Mutations at the interface between a minibinder and a pectinesterase inhibitor

The target, a pectinesterase inhibitor from the Malvaceae: MAIKFYTSFSLVFLAAAGTFLLSGQGAEARIFGNGLCRDSDYPMLCGKILKGAEFFTDPKLATGIYIKALIDETNKAKLRAAAFGQDAKVKACVSRYDDAIDNLLKSLNNLKQNDAGSLMSSLSAVVSSYGSCADEFADAGQRNPFAATTKYNSRMASNCLALASQIKS

The starting binder, of 81 residues: MSKYVEEAMELLKKFERIVDEALKNNDSDAAEELMKIIQELVDIIIKAINDGSSPEDIERLFRLLQAFLNLFPYYLDSMSQ

Modelled complex:
């Protein structure tokens, strides 16, 4: 009830000031090499999603944040793919993105239930869904018209798996 | 490492524990306590600036603030689902 009253400009201003102070520094590799993003396949991308990641101690919370970000990015990817029209391969990719979103929602529930085995299974299915979209075009000998988006989502999903693998059951 | 950075890191550990427990228990009443901890961090940052802390320590404190600003919206969003 009173929570929304303080979500305002003072927190945004401090976050903006921190971003300004950190800009132009070449310290990003050292920062991300010492935290939860250290062993991810794409540590710089991991740290851009998990700002302050070098200070987190709980991989479960970090994984939850990352899953929410990946849901947002997958929804964007779905909209971009749908804009290409009604070709069968495009529709198959849109369906694969829907499958990915379903499994990301399952992943949030697995995380809430402390079910690491199901979490890893659901996140692996997300990776497979992105791979299946790319395979549709590759199997037809065709270029993927949204390959950059698919690549970005796949890299995020790989990082998400790496974060999740640090959770102790 | 400065005393301010150490205090802020301890606040983050406390914040993580409260968020984790609140998510397990669907406790939407944790928001006020979590906001108080963020205010404590803001107070630490102000003190560190006023004491003339090194640029490196100030940068670490703002990086810590970013961690809180990742966790708090995650908690709020999870409670609104």
């Amino acid at each position: 009830m009173a929570i929304k009253f303080y979500t305002s400009f003072s927190l945004v201003f401090l976050a903006a000031a921190g971003t300004f102070l950190l800009s132009g520094q070449g310290a990003e590799a050292r920062i991300f090499g010492n935290g939860l993003c250290r062993d991810s396949d794409y540590p710089m991308l991991c740290g851009k999603i998990l700002k302050g990641a070098e200070f987190f101690t709980d991989p479960k919370l970090a994984t939850g944040i990352y899953i929410k970000a990946l849901i947002d990015e997958t929804n964007k990817a779905k909209l971009r793919a749908a804009a290409f029209g009604q070709d069968a391969k495009v529709k198959a990719c849109v369906s694969r993105y829907d499958d990915a979103i379903d499994n990301l929602l399952k992943s949030l529930n697995n995380l809430k239930q402390n079910d690491a085995g199901s979490l890893m299974s659901s996140l692996s299915a997300v990776v497979s869904s992105y791979g299946s979209c790319a395979d549709e075009f590759a199997d037809a000998g065709q270029r993927n018209p949204f390959a950059a988006t698919t690549k970005y989502n796949s890299r995020m999903a790989s990082n998400c798996l790496a974060l999740a693998s640090q959770i102790k059951s | 490492m400065s005393k301010y950075v150490e205090e802020a890191m301890e606040l983050l550990k406390k914040f993580e524990r409260i968020v984790d427990e609140a998510l397990k228990n669907n406790d939407s009443d944790a928001a006020e306590e979590l906001m108080k901890i963020i205010q404590e961090l803001v107070d630490i940052i102000i003190k560190a600036i006023n004491d003339g802390s090194s640029p490196e320590d100030i940068e670490r404190l703002f990086r810590l603030l970013q961690a809180f600003l990742n966790l708090f919206p995650y908690y709020l969003d999870s409670m609104s689902q």

The site combines a greasy helix near the target's N-terminus, from Tyr6 to Leu22, the stretch around its Phe55 and Phe56, and a helix bearing Leu61, Ile65 and Lys68. The binder presents three helices, with the third making most of the contacts. All structures and outcomes here are computed, not measured, with effects judged by comparing modelled interfaces. Each mutant is made from the running best, initially the starting binder, and compared with it.

The mutant M35A, E59R, L64A is predicted to bind more weakly. In the binder's second helix, Ala35 gives up the methionine's contact with target Tyr6. In the third, Arg59 trades packing on target Leu22 for a hydrogen bond to Gln25, while Ala64 still touches Phe55. Salt bridges to target Lys60 and Lys68 also disappear, so the cost has several possible sources.

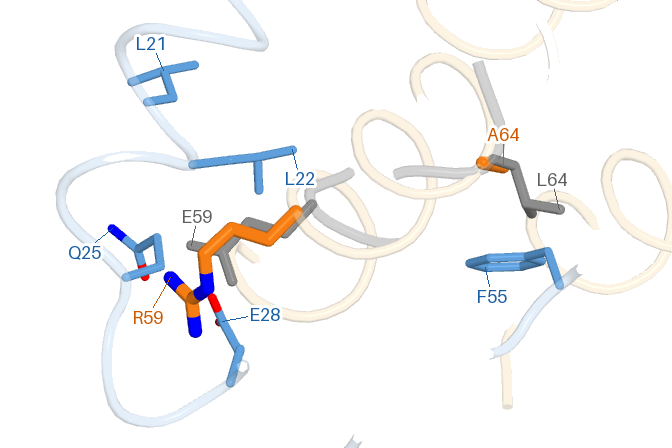
E59R and L64A near target Leu22, Gln25 and Phe55, with old side chains gray, new ones orange and target residues blue. Throughout, dashed lines are the polar contacts of just the one model drawn; the text goes by what most predictions agree on, which may be fewer bonds.

With L64A, L69Y and D77L, predicted affinity falls sharply. Leucine at binder position 77 reaches target Leu108 but cannot keep the aspartate's salt bridge to Lys68. Tyr69 retains target Ala15 and loses Leu11, and Ala64 only grazes Phe55. The binder shifts, and its Glu16 loses hydrogen bonds to the target backbone, suggesting that the disturbance spreads across the interface.

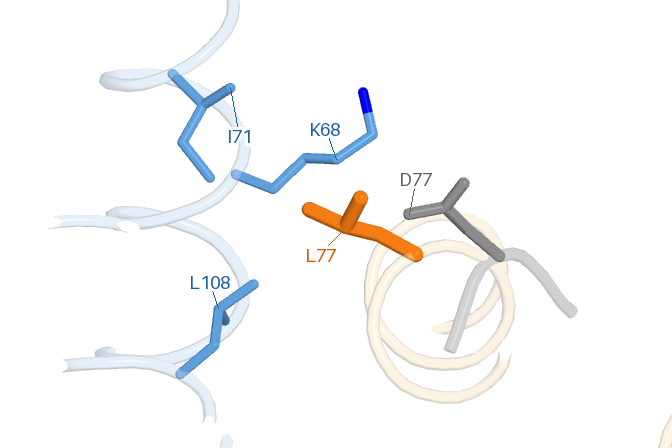
D77L beside target Lys68, Ile71 and Leu108.

The pair F62T and Y74I ranks far lower, yielding no reliable complex. In the running best, binder Phe62 lies on target Leu14, Gly18 and Leu21, and binder Tyr74 on Gly64, Ile65 and Lys68. Flat rings suit the shallow surface a glycine leaves on a helix, which short, branched side chains probably cannot cover.

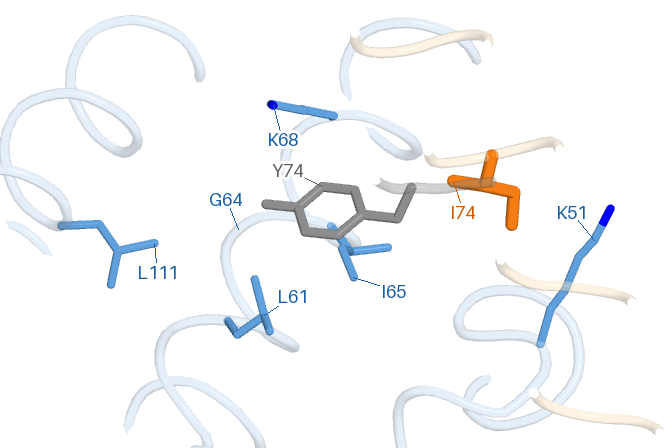
Y74I with target Leu61, Gly64, Ile65 and Lys68.

Together, L12K, K24D and L65P are predicted to be severely damaging, and the model cannot place the binder with confidence. Lys12 puts a charge where leucine met target Phe55, while Pro65 replaces a contact with target Leu14 and probably distorts the third helix. The original binder Lys24 only brushes the target, making that charge reversal a less obvious cause.

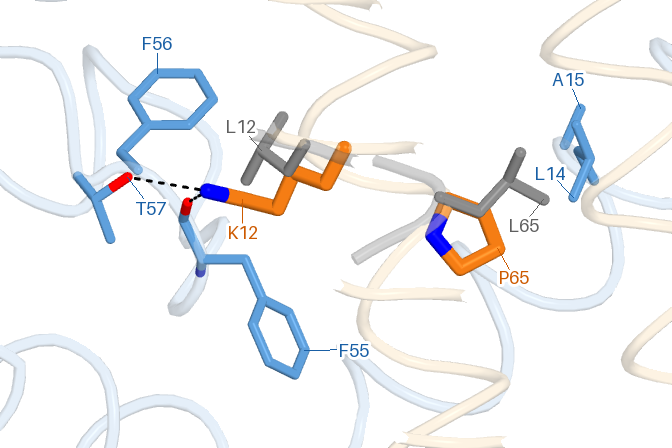
L12K and L65P near target Leu14 and Phe55.

E59K, R63Y and L76S make the modelled interaction weaker. Binder Tyr63 packs on target Leu22, Phe32 and Phe55 but forfeits the arginine's salt bridge to Glu54, a plausible cost. Binder Lys59 keeps the contact with target Leu22, and position 76 has no lasting contact before or after. The salt bridge from binder Asp77 to target Lys68 is also lost.

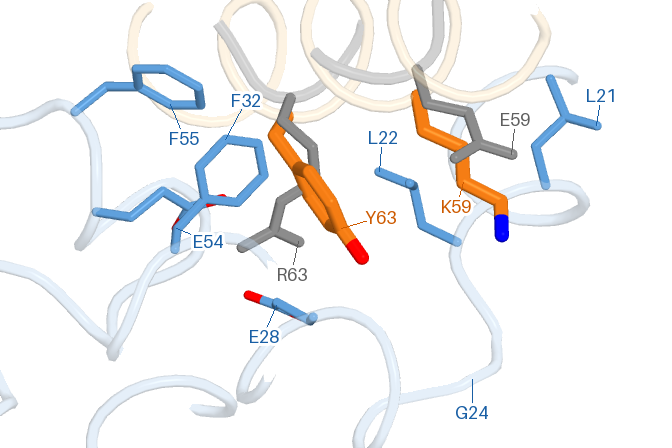
R63Y and E59K among target Leu22, Phe32, Glu54 and Phe55.

The mutant E59R, L64F ranks lower. Both positions keep their target partners, Leu22 and Phe55 respectively. Binder Phe62 slips off target Leu21, but packing is gained elsewhere, so the contacts do not clearly explain the result.

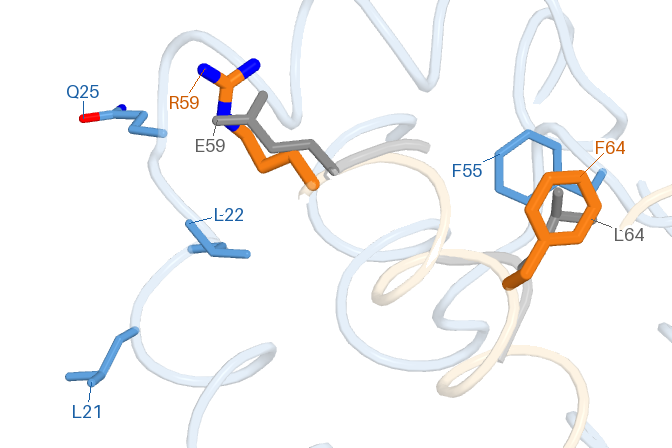
E59R and L64F beside target Leu22 and Phe55.

For E16D with A67L, predicted binding is much weaker, and no dependable pose emerges. Glu16, in the binder's first helix, hydrogen bonds to target Thr57 and to the backbone of Thr57 and Asp58; aspartate, one carbon shorter, may not reach. Binder Ala67 sits against target Gly52 and Phe56, where leucine may not fit. Either could be responsible.

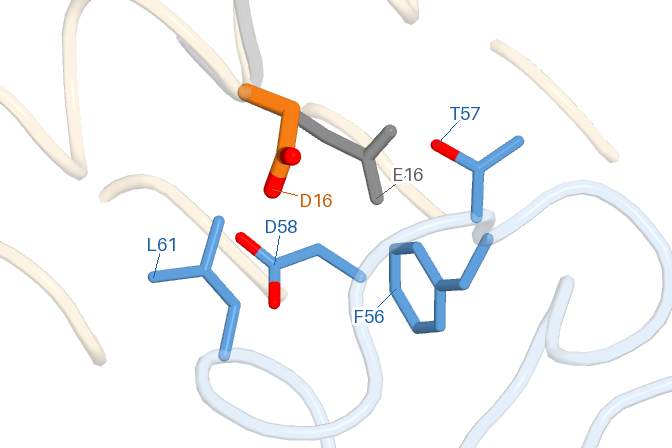
E16D, laid onto the running best's pose, near target Phe56, Thr57, Asp58 and Leu61.

Introducing E59H and Y74H lowers predicted affinity greatly and leaves the binder's position uncertain. The original Glu59 packs on target Leu22, and Tyr74 spans target Gly64, Ile65 and Lys68. Histidine is smaller and more polar than tyrosine and may cover that patch poorly, although its effect cannot be separated from the mutation at 59.

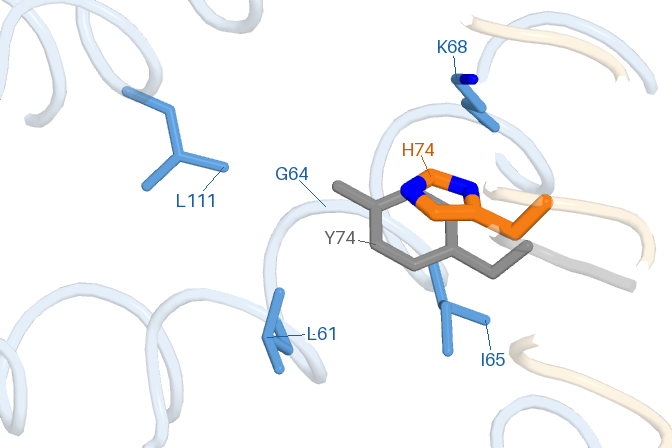
Y74H with target Gly64, Ile65 and Lys68.

L65V with Q66H is predicted to bind more weakly. Binder Val65 adds target Leu11 and Ala15 to its contact with Leu14, and His66 keeps target Lys51 while gaining Ala15 and a hydrogen bond to Thr19. However, binder Ala67 leaves target Gly52 and the salt bridge to target Lys60 breaks. The local gains may come at the expense of the overall fit.

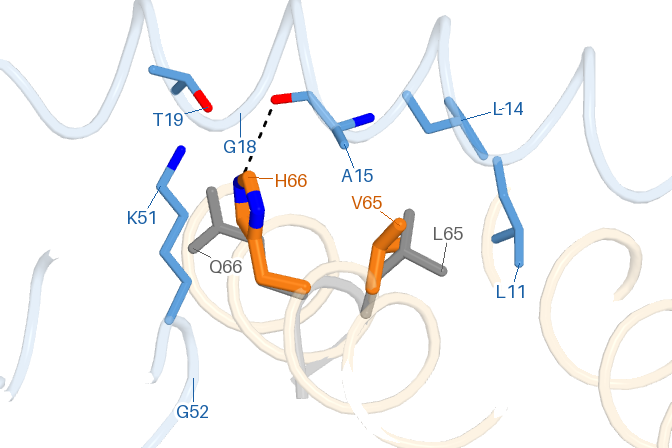
Q66H and L65V near target Leu11, Leu14, Ala15, Thr19 and Lys51.

The combination E16Q, E59H, N70H ranks much lower. Binder Gln16 preserves the hydrogen bonds to target Thr57 and Asp58 but loses packing on Phe56 and Thr57, and a neutral amide is generally a weaker acceptor than a carboxylate. His70 exchanges the asparagine's hydrogen bond to the backbone of target Lys51 for packing on Leu50, Lys51 and Ile65. His59 adds target Gln25 to Leu22. The penalty cannot be assigned to one mutation.

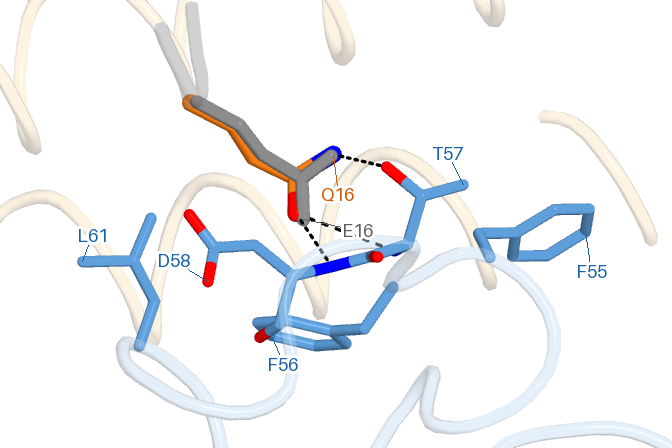
E16Q beside target Phe56, Thr57, Asp58 and Leu61.

With D20S and L65G, predicted affinity rises, and this mutant becomes the running best. Binder Asp20 formed a salt bridge with target Lys60 but lay close to the like charge of Asp58; serine removes both interactions. Gly65 hardly touches target Leu14, while in the binder's second helix Met35, Leu41 and Val42 gain contacts with target Leu11, Leu14 and Ser10 respectively. Relief of repulsion and closer seating of the target helix could each contribute.

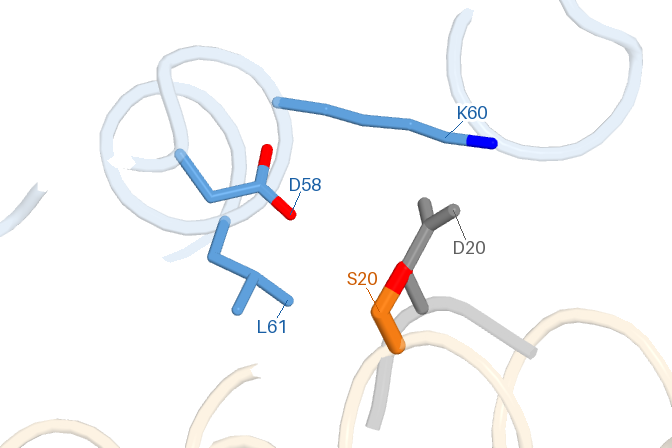
D20S near target Asp58, Lys60 and Leu61.

E16H, V42Y and A67T weaken the modelled interaction considerably. Binder His16 keeps only target Phe56 and loses all of the glutamate's hydrogen bonds, a likely source of harm. Tyr42 trades target Leu14 for Phe9, and Thr67 adds target Phe55 while bringing a hydroxyl into the close fit against Gly52 and Phe56.

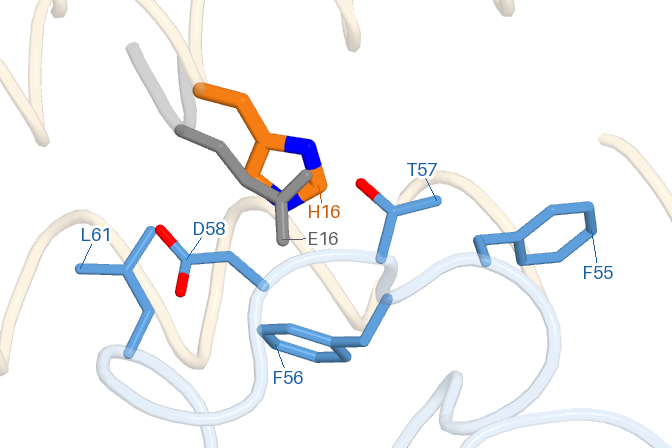
E16H with target Phe56, Thr57, Asp58 and Leu61.

The mutations M35N and L41F are predicted to be tolerated, with little change in rank, and are not carried forward. Binder Asn35 abandons target Leu11, while Phe41 rests on target Leu14 as leucine did. The methionine's contact therefore seems dispensable, at least in this pairing.

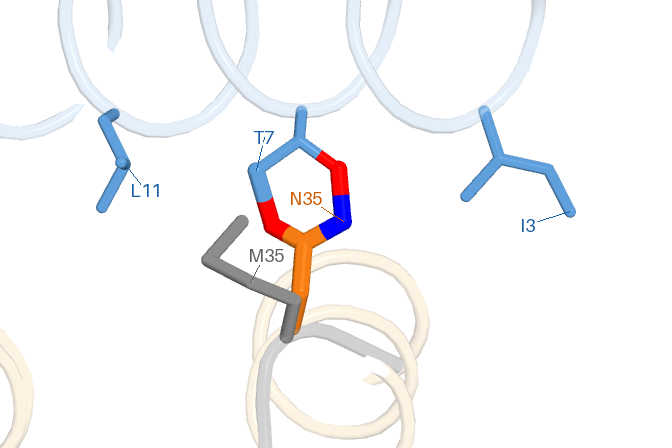
M35N near target Ile3, Thr7 and Leu11.

F62Y and L64V leave predicted affinity about the same, so the running best stands. Binder Tyr62 retains target Ala17 and Leu21 and exchanges Phe13 and Gly18 for Phe20, while Val64 still meets target Phe55. Keeping a ring at 62 and a modest nonpolar group at 64 apparently preserves the fit.

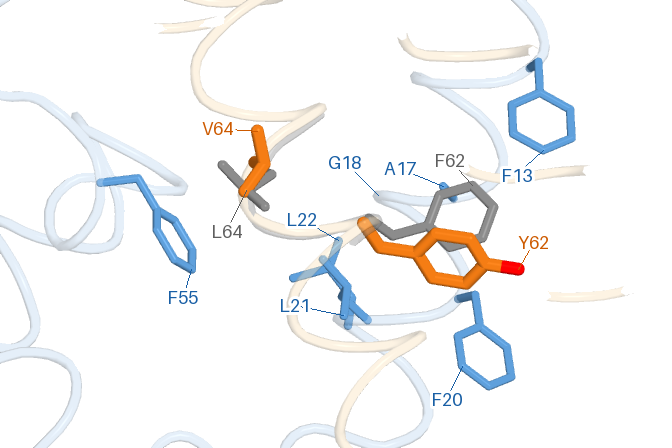
F62Y and L64V with target Ala17, Phe20, Leu21 and Phe55.

The mutant L64Y, A67D is predicted to bind far more weakly. Binder Tyr64 stays on target Phe55. Asp67 gains a hydrogen bond to that residue's backbone, but leaves target Gly52 and places a charge against Phe56, probably at a high cost in lost hydration. Binder Arg63 also comes near the like charge of target Arg30.

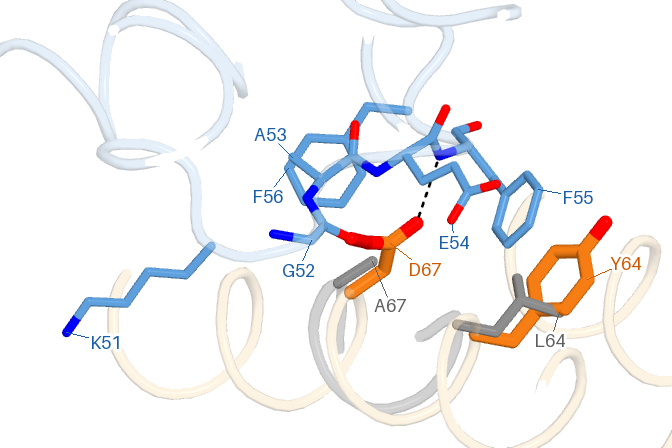
A67D and L64Y beside target Gly52, Ala53, Phe55 and Phe56.

E59R, L64A and N70L are predicted to be advantageous, and all three pass into the running best. Binder Asn70 had touched target Ile65 and hydrogen bonded to the backbone of Lys51. Leucine gives up that bond and packs among Leu50, Lys51, Phe56 and Ile65, a largely nonpolar pocket. Arg59 keeps target Leu22 but loses Gln25, and Ala64 keeps Phe55. Since those two mutations also appeared in lower-ranking mutants, Leu70 is the likeliest contributor, though the background differs and it is not tested alone.

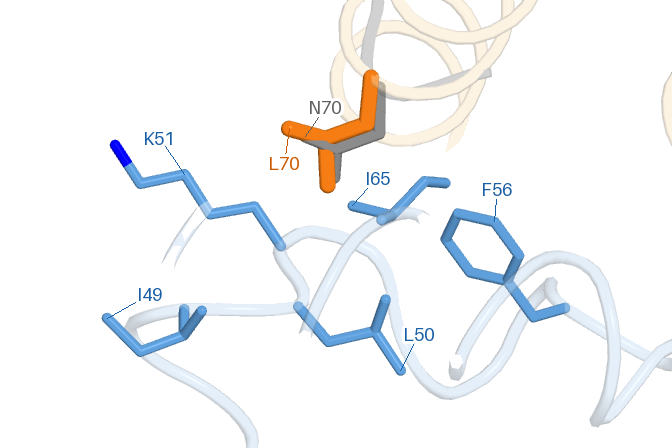
N70L among target Leu50, Lys51, Phe56 and Ile65.

With L41M and G65L, the modelled interaction gets weaker. Restoring leucine at binder position 65 recovers packing on target Leu14, but Met41 loses its hold on that residue and binder Val42 leaves target Ser10 and Phe13. This fits the idea that bulk at 65 holds the second helix away, although the methionine may share the cost.

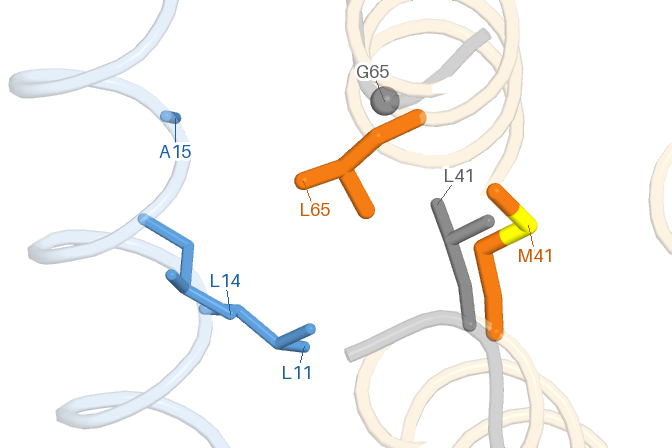
G65L and L41M near target Leu11, Leu14 and Ala15.

The mutant I45K, L70T, F72L ranks far lower and has no convincing pose. Binder Lys45 brings a charge where isoleucine met target Phe13, Thr70 is small and polar for the pocket that leucine filled, and Leu72 removes a ring from target Leu11. Each plausibly erodes hydrophobic packing.

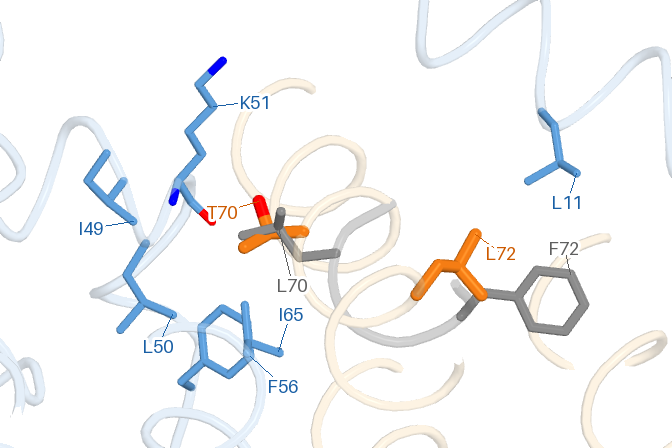
L70T and F72L, laid onto the running best's pose, near target Leu11, Leu50, Phe56 and Ile65.

The overall best carries D20S, E59R, L64A, L65G and N70L. It ranks above the starting binder and has a confidently modelled interface, in which binder Ser20 hydrogen bonds to target Asp58.

Its sequence is: MSKYVEEAMELLKKFERIVSEALKNNDSDAAEELMKIIQELVDIIIKAINDGSSPEDIRRLFRAGQAFLLLFPYYLDSMSQ

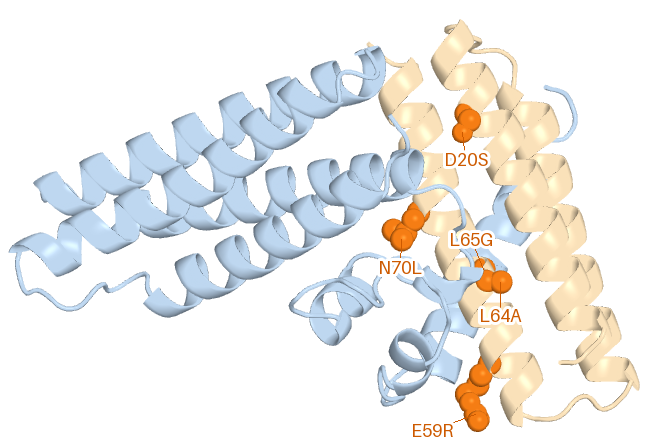
The whole final complex, with the target pale blue, the binder pale orange and side chains that differ from the start as orange spheres.

The predictions favor a binder that covers this target's hydrophobic surfaces and keeps a few well-placed polar anchors, though mutations made in groups leave each preference an inference. The third helix carries most of the interface. It is best served by phenylalanine or tyrosine at 62 against the target's N-terminal helix, alanine at 67 against target Gly52 and Phe56, leucine at 70 in the pocket of target Leu50, Phe56 and Ile65, and tyrosine at 74 over target Gly64 and Lys68. Glycine at 65 appears to make room for nonpolar binder residues 41, 42 and 45 to meet target Phe13 and Leu14. The favored polar residues are binder Glu16 for the backbone of target Thr57 and Asp58, a neutral Ser20 beside target Asp58, and Arg63 opposite target Glu54.

The predictions argue against replacing binder Glu16 or Tyr74, enlarging Ala67, putting an aromatic ring at 64 or proline at 65, and placing charges against the target's phenylalanines. Extra contacts or a new hydrogen bond are not enough in themselves: the higher-ranking mutants each give up a polar interaction while gaining nonpolar packing.